The target is a FaeA/PapI family transcriptional regulator from Enterobacter.

Target sequence: MKNDEEQALLVVLQSLASQTLRDSWVSTREVADAMDWSIYQARRHLLTLRSAGLILSRQKGKGRHNALEWRVVA

Starting nanobody, numbered sequentially along the chain: QVQLQESGGGLVQPGGSLRLSCAASGDLSNIYATGWYRQAPGHQRELVAVKMSSGYAAYTESVKGRFTISRDNARKMVYLQMNSLKPEDTAVYYCNAKKRLGPSGGRDSVTYWGQGTQVTVSS

A model of the two together, with the target as the first chain:
Amino acid sequence: MKNDEEQALLVVLQSLASQTLRDSWVSTREVADAMDWSIYQARRHLLTLRSAGLILSRQKGKGRHNALEWRVVA
Amino acid sequence: QVQLQESGGGLVQPGGSLRLSCAASGDLSNIYATGWYRQAPGHQRELVAVKMSSGYAAYTESVKGRFTISRDNARKMVYLQMNSLKPEDTAVYYCNAKKRLGPSGGRDSVTYWGQGTQVTVSS
């Protein structure tokens, strides 16, 4: 197992998405709160998962700071 | 330094239940997550359940509704209640704890692992 933190993040992200209304994208803040991470830590790990092709991101709102939302691929 | 010791594994019939225990000792300050992982022969170790210090719990899809992670802070124990066990749940189960190092912000964490306990579900 290469990175247990990223594996935990993936499962937490799936759980957050399933606990809100269906098809919900999850904010970086929601991930940080669930993982007890800073926003910076959450963004770093989420970017790692995105680069590995395991999650997608989208722009939340209009092009300001840290406006990304996240969703598990398939 | 954190030490973790699993117990409670064994042989059980399909449909049965087991409760795994993980005893923690050492410097338990700044632990932000505890979890259970499992590894079957020929497979990579996979996350089963995680419990965050916030109280939030999450589970891998194949065990949702059957397994429950819980924590007893007074006894320094983490548990995994496993119900409706299936042969595919057969694996060595490991507990772990993730500890935050240094001030928050740009720091990383360290993960401590137990030695593992065998769970065998056989017909």

All structures and binding outcomes described here are computed predictions, not measurements.

## Round 1

Tyrosine 32 to arginine in CDR1, with glycine 105 to alanine in CDR3 — predicted call: much better binding than the starting design. Tyr32 hydrogen-bonds to the target's Glu5 and rests against its Trp37. Arg32 forms a salt bridge with Glu5, hydrogen-bonds to the Met35 backbone and lies along Asp36 and Trp37. Gly105 only grazes the target, and Ala105 makes no lasting contact. A long, positive side chain plausibly suits this acidic patch, although neither mutation is tested alone. Both carry forward into the current lead.

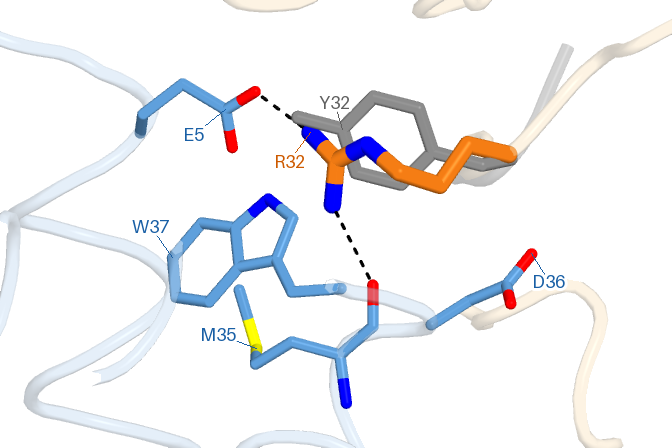
Tyrosine 32 to arginine beside target Glu5, Met35, Asp36 and Trp37, with the old side chain gray, the new one orange and target residues blue. These views use one predicted model apiece and draw its polar contacts as dashes; only those that persist from model to model count as bonds in the text.

## Round 2

The binder is altered by serine 53 to leucine in CDR2. Its predicted grip on the target is thereby loosened. Ser53 hydrogen-bonds to the target's Asp36, whereas leucine has no hydroxyl and only brushes that residue. Nearby, the binder's Tyr56 loses its hydrogen bond to the target's Leu16 backbone. The lead keeps serine.

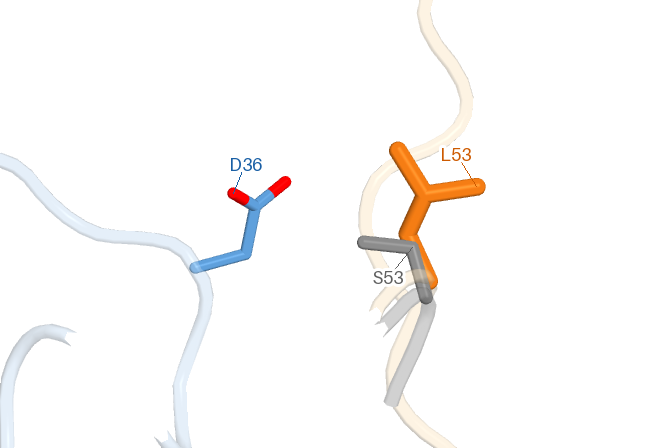
Serine 53 to leucine beside target Asp36.

## Round 3

Consider arginine 100 to phenylalanine with serine 109 to threonine, both in CDR3, which together are predicted to worsen binding greatly. The salt bridge from Arg100 to the target's Asp36 gives way to a glancing contact between Phe100 and Gln41. Position 109 only skims the target's Glu5 with either side chain. The binder shifts, and its Arg32 loses its hold on Glu5, Met35 and Trp37. The lost charge is the likelier cause, and both mutations are dropped.

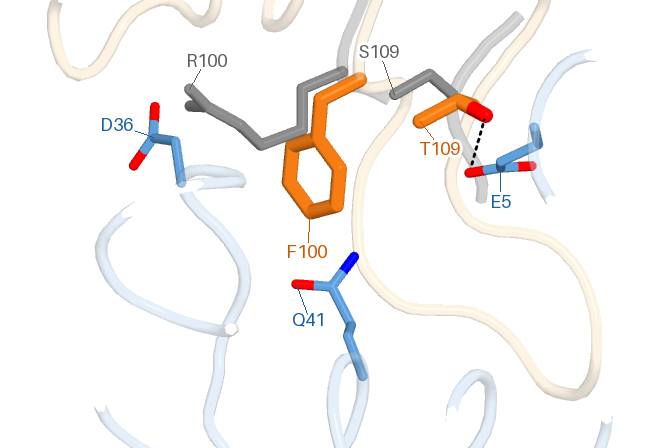
Arginine 100 to phenylalanine and serine 109 to threonine, with target Glu5, Asp36 and Gln41.

## Round 4

Alanine 58 to valine in CDR2 and arginine 107 to lysine in CDR3 are computed against the current lead; the outcome is strongly negative for binding. In the lead, Ala58 sits against Val11 and Val12 of a target helix, and Arg107 hydrogen-bonds through its backbone to the target's Gln41. The variant cannot be placed reliably, so its contacts are unknown. Lysine preserves both charge and backbone, which casts suspicion on crowding by the branched valine. Neither is retained.

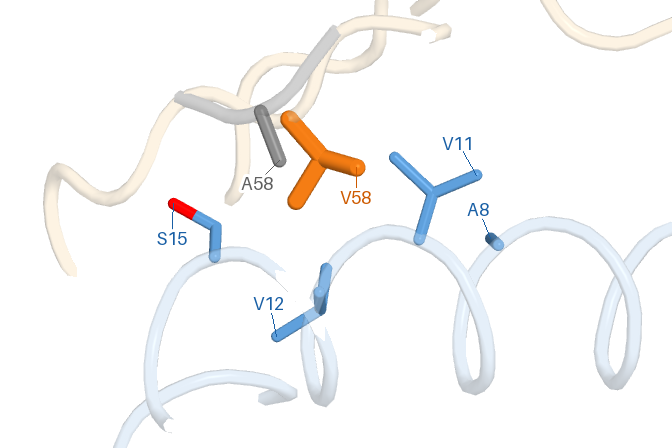
Alanine 58 to valine, with the variant superposed on the earlier pose, near target Ala8, Val11, Val12 and Ser15.

## Round 5

Following methionine 52 to phenylalanine in CDR2, the target is expected to be bound better than by the current lead. Met52 contacts the target's Ala34 and Met35, and Phe52 keeps these while also reaching Val12. The ring probably fills this hydrophobic patch more completely. New hydrogen bonds also join the binder's Ser54 to the target's Asp33 backbone, Tyr56 to Gln19, and the Gly106 backbone to Arg44. This variant becomes the lead.

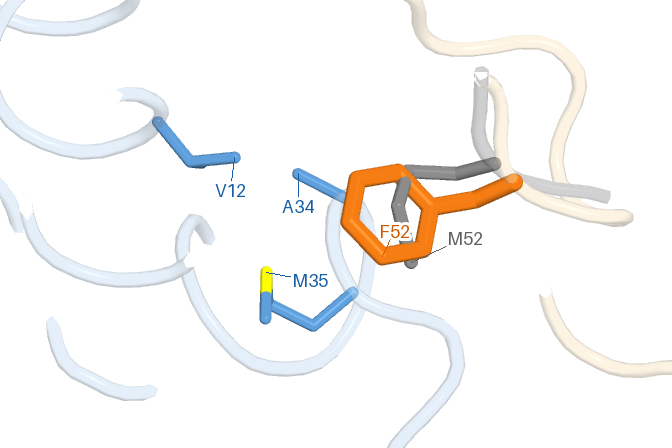
Methionine 52 to phenylalanine among target Val12, Ala34 and Met35.

## Round 6

For predicted binding to the target, glycine 106 to glutamate in CDR3 is neutral. The backbone hydrogen bond to the target's Arg44 survives, as it needs no particular side chain. Glu106 also leans on the target's Tyr40, without evident benefit. Gly106 stays.

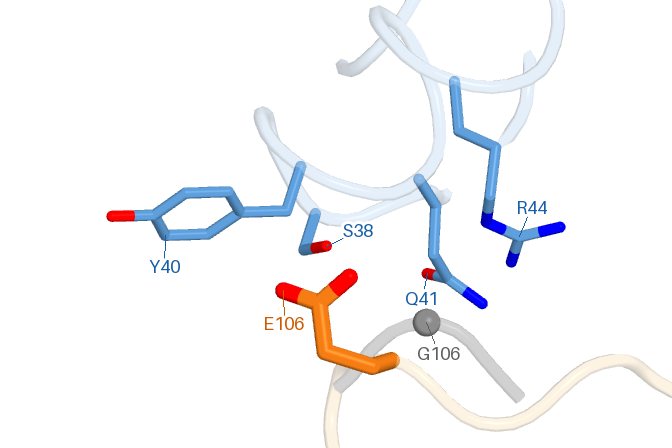
Glycine 106 to glutamate near target Ser38, Tyr40, Gln41 and Arg44.

## Round 7

Tyrosine 56 to proline in CDR2 — predicted call: worse binding. Tyr56 lies across the target's Val12, Ser15, Leu16 and Ala34 and hydrogen-bonds to Ser15, Gln19 and the Leu16 backbone. Proline keeps none of this, and the binder's Ser54 loses its bonds to the backbone of target Asp33 and Ala34. A ring tipped with a hydroxyl appears well matched to this partly nonpolar, partly polar surface. Tyrosine is retained.

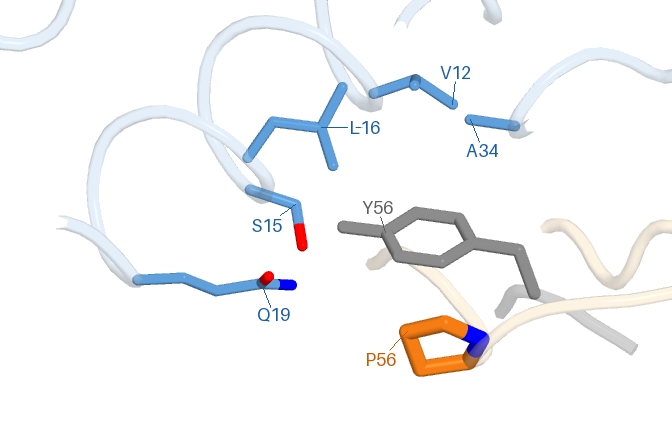
Tyrosine 56 to proline, with target Val12, Ser15, Leu16, Gln19 and Ala34.

## Round 8

The binder is altered by serine 29 to threonine in CDR1. Its modelled grip is thereby kept about as it was. Neither residue engages the target consistently, so the extra methyl group presumably has little to affect. The lead is unchanged.

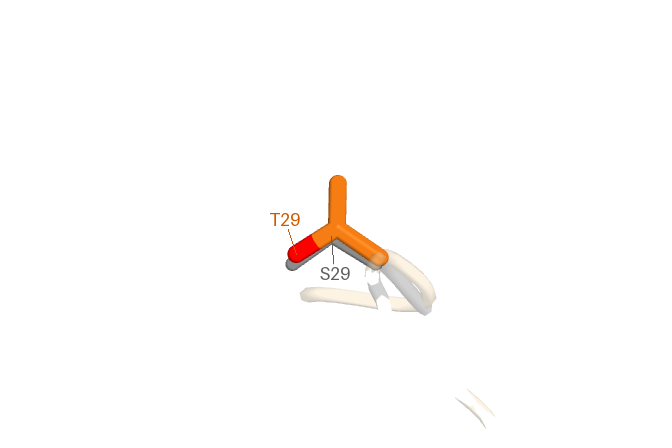
Serine 29 to threonine, with no target residue near enough to draw.

## Round 9

Consider arginine 100 to proline with glycine 106 to glutamine, a CDR3 pair that is predicted to weaken binding sharply. Pro100 loses arginine's salt bridge and backbone hydrogen bond with the target's Asp36. Gln106 trades the bond to the target's Arg44 for faint contacts with Tyr40, Gln41 and Arg44. The binder's Arg32 also lets go of Glu5, Met35 and Asp36. Since position 106 tolerates the similarly sized glutamate, replacing Arg100 is the more probable cause. The pair is discarded.

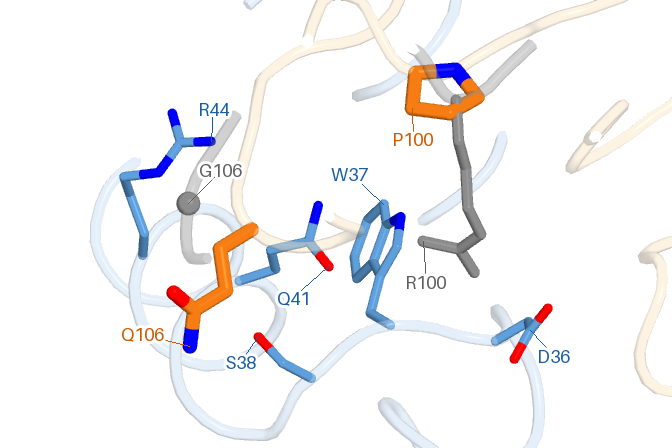
Glycine 106 to glutamine and arginine 100 to proline, with target Asp36, Trp37, Ser38, Gln41 and Arg44.

## Round 10

Computed against the current lead, alanine 58 to leucine in CDR2 is strongly negative for binding. Ala58 rests on the target's Val12. Leu58 touches both Val12 and Leu16, but the binder now sits in a different orientation. Together with round 4, this suggests that the original fit leaves room for only a small side chain, even on a hydrophobic surface. Alanine stays.

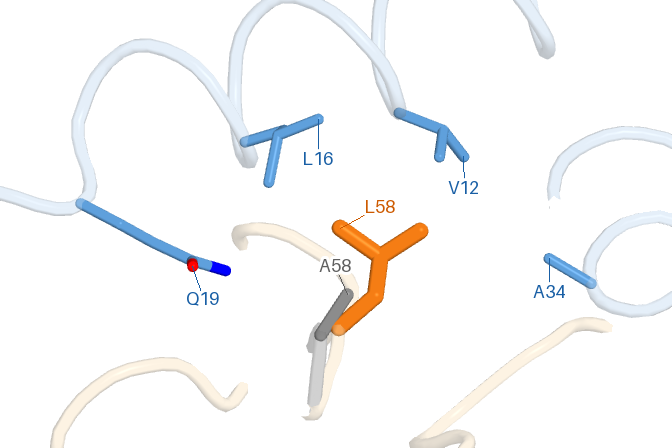
Alanine 58 to leucine, with the old binder superposed on the new pose, near target Val12, Leu16, Gln19 and Ala34.

## Round 11

Following serine 53 to aspartate in CDR2, the target is expected to be bound less well than by the current lead. The hydrogen bond to the target's Asp36 is replaced by two negative charges in proximity, and the binder's Ser54 loses its bonds to the target backbone. Both leucine and aspartate give up the hydroxyl, which suggests that this site favors a small hydrogen-bond donor. Ser53 remains.

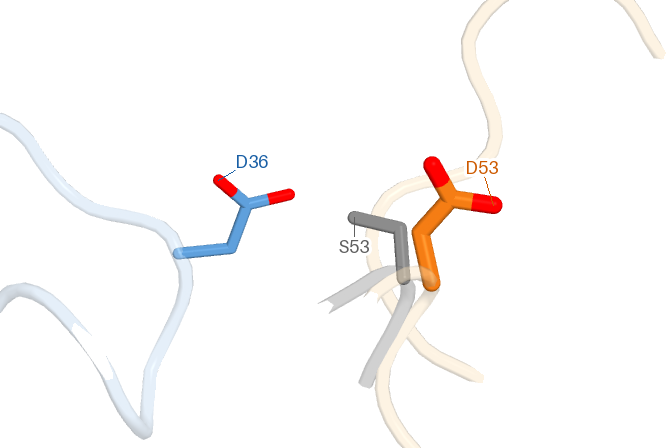
Serine 53 to aspartate beside target Asp36.

## Round 12

For binding to the target, glycine 106 to histidine in CDR3 is computed to be neutral. The backbone hydrogen bond to the target's Arg44 disappears, and His106 only grazes Gln41. That bond therefore seems to contribute little. The lead keeps glycine.

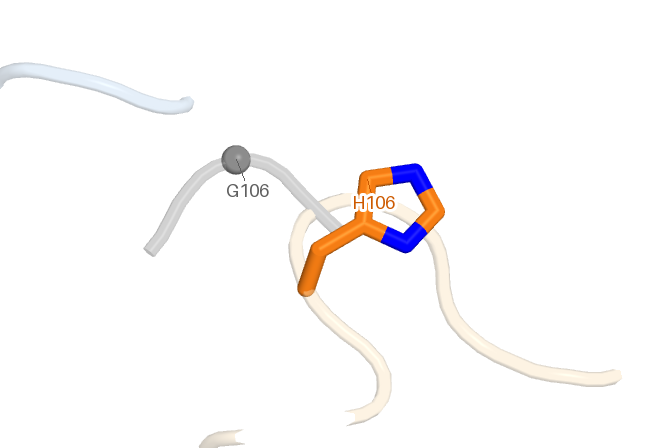
Glycine 106 to histidine, with the old binder superposed on the new pose and no target residue within drawing range.

## Round 13

Arginine 100 to serine with arginine 107 to tyrosine, both in CDR3 — predicted call: much worse binding. Ser100 no longer reaches the target's Asp36, while Tyr107 preserves the backbone hydrogen bond to Gln41. The binder's Ser54 and Tyr56 also lose some contacts. Every variant lacking Arg100 fares badly, which implicates its salt bridge, although each carries a second mutation. Both arginines stay.

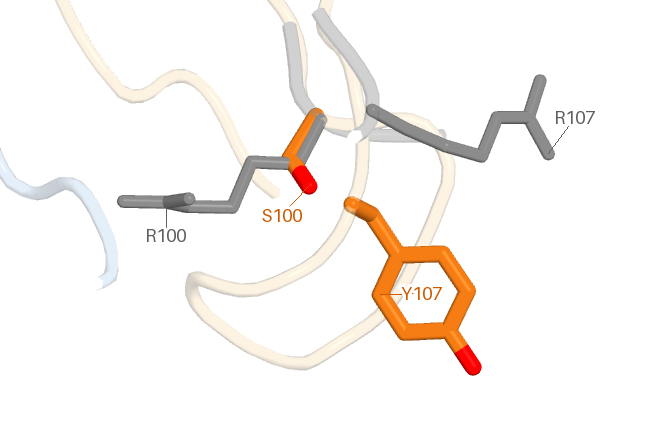
Arginine 107 to tyrosine and arginine 100 to serine, with the old binder superposed on the new pose and no target residue close enough to show.

## Round 14

The binder is altered by serine 53 to phenylalanine and tyrosine 56 to arginine in CDR2, plus aspartate 108 to asparagine in CDR3. Its predicted grip is thereby greatly loosened. Phe53 loses the bond to the target's Asp36, and Arg56 keeps only tyrosine's hydrogen bond to Gln19. Asp108 forms a salt bridge with the target's Arg44 and a hydrogen bond with His45, and uncharged Asn108 makes neither. The binder also moves on the target. The cost cannot be divided among the mutations, and none is kept.

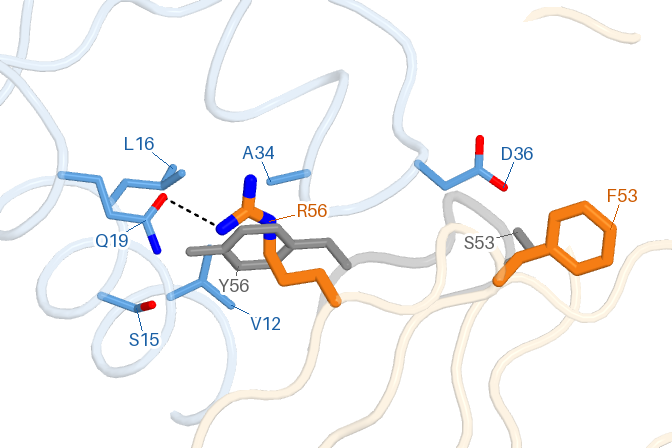
Tyrosine 56 to arginine and serine 53 to phenylalanine, with target Val12, Ser15, Leu16, Gln19, Ala34 and Asp36.

## Round 15

Consider arginine 32 to isoleucine in CDR1 with alanine 58 to valine in CDR2, which together are predicted to worsen binding markedly. No dependable binding geometry emerges. Isoleucine cannot supply arginine's salt bridge to the target's Glu5 or its hydrogen bond to Met35, and valine again adds bulk facing Val12. Either could be responsible, and the lead stands.

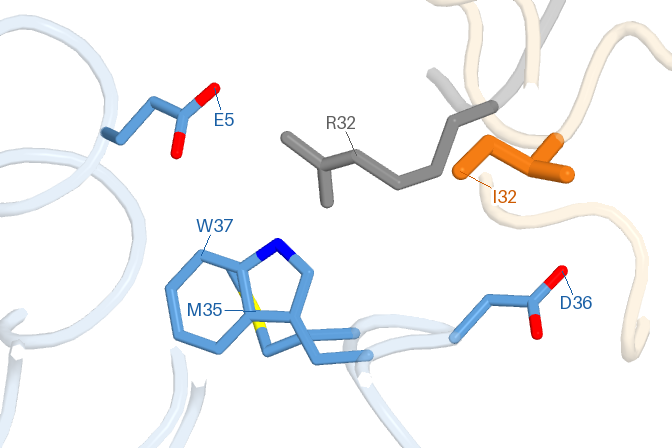
Arginine 32 to isoleucine near target Glu5, Met35, Asp36 and Trp37.

## Round 16

Threonine 34 to valine in CDR1, with lysine 98 to glutamate and alanine 105 to lysine in CDR3, is computed against the current lead; the outcome is positive for binding. Binder position 34 stays clear of the target. Unlike alanine, Lys105 stretches along the target's Asp36, Trp37 and Ser38 and forms a salt bridge with Asp36. Glu98 gives up lysine's salt bridge to the target's Asp4 and sits near the similarly charged Glu5, but the binder's framework Arg45 now pairs with Asp4.

The binder's Tyr56 leaves Val12, and its backbone bonds from positions 106 and 107 lapse. Lys105 plausibly outweighs these costs, though no variant isolates it. All three mutations enter the lead.

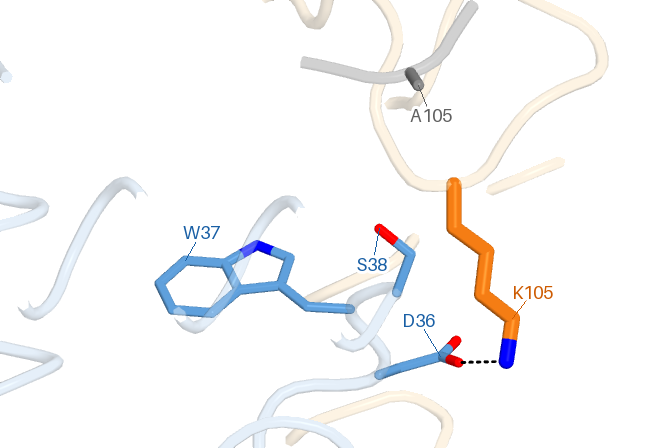
Alanine 105 to lysine, with the old binder superposed on the new pose, beside target Asp36, Trp37 and Ser38.

## Round 17

Following arginine 32 to glycine in CDR1, tyrosine 56 to arginine in CDR2 and glycine 106 to arginine in CDR3, the target is expected to be bound far worse than by the current lead. Gly32 loses the bond to the target's Met35 and scarcely reaches Asp36. Arg56 replaces tyrosine's close fit with slight contacts to Leu16, Gln19 and Ala34, and Arg106 finds no steady partner.

The binder's Lys105 also loses its salt bridge. New hydrogen bonds from its Ser53 backbone to target Asp36 and from Glu98 to Trp37 evidently do not compensate. The losses at positions 32 and 56 probably dominate, and the variant is set aside.

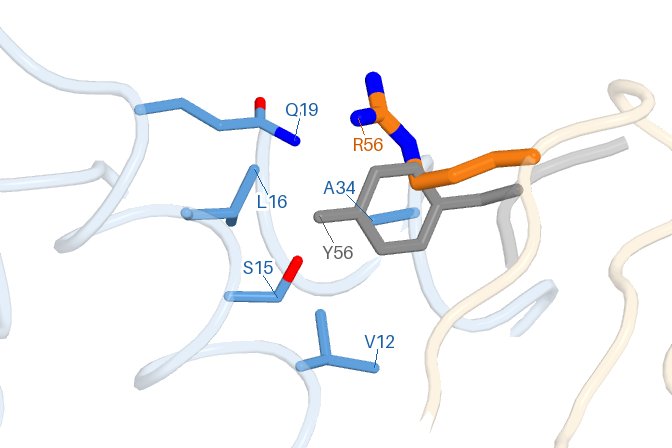
Tyrosine 56 to arginine near target Val12, Ser15, Leu16, Gln19 and Ala34.

## Round 18

For predicted binding to the target, arginine 32 to glutamate in CDR1 is highly detrimental. In the current lead, Arg32 no longer pairs with the target's Glu5, but still hydrogen-bonds to the Met35 backbone and lies against Asp36 and Trp37. With glutamate, the complex cannot be modelled with confidence. The reversed charge is probably repelled by Asp36 and cannot donate that hydrogen bond. Arginine is retained.

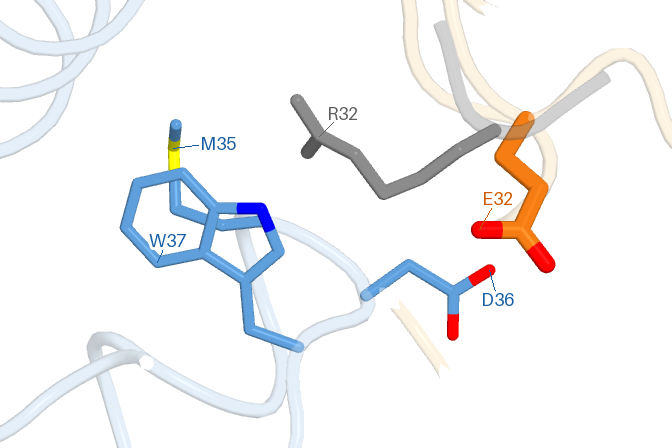
Arginine 32 to glutamate near target Met35, Asp36 and Trp37.

## Final design and target preferences

The best design comes from round 16 and is predicted to bind far better than the start, with a confidently modelled interface. It differs from the start by Arg32, Val34, Phe52, Glu98 and Lys105.

Final sequence: QVQLQESGGGLVQPGGSLRLSCAASGDLSNIRAVGWYRQAPGHQRELVAVKFSSGYAAYTESVKGRFTISRDNARKMVYLQMNSLKPEDTAVYYCNAEKRLGPSKGRDSVTYWGQGTQVTVSS

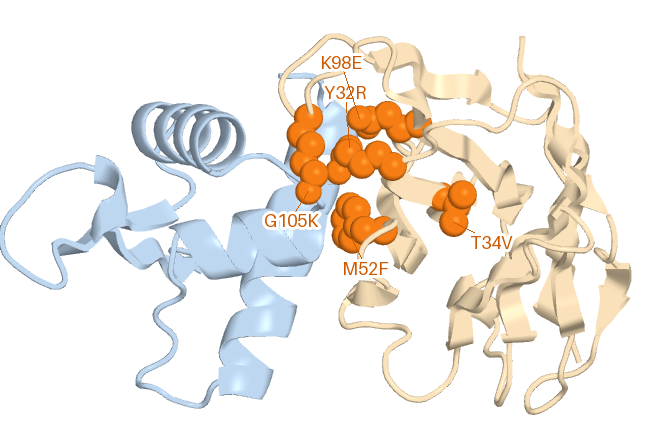
The final complex, with the target pale blue, the binder pale orange and side chains that differ from the start shown as orange spheres.

The predictions favor surrounding the target's Asp36 with positive charges and hydrogen-bond donors: long basic side chains at binder positions 32 and 100, probably lysine at 105, and serine at 53. On the neighboring helical surface, they favor phenylalanine at 52 against target Val12, Ala34 and Met35, tyrosine at 56 against Ser15, Leu16 and Gln19, and a small alanine at 58 against Val11 and Val12. The binder's framework residues Tyr37, Arg45, Leu47 and Trp113 cover the target's first helix from Asp4 to Val11, but are not varied.

Binder positions 29 and 106 tolerate the single mutations tried, and the separate value of Val34 and Glu98 is unresolved. The predictions argue against acidic residues at 32 or 53, bulky hydrophobic ones at 53, anything larger than alanine at 58, and the loss of Tyr56 or Arg100.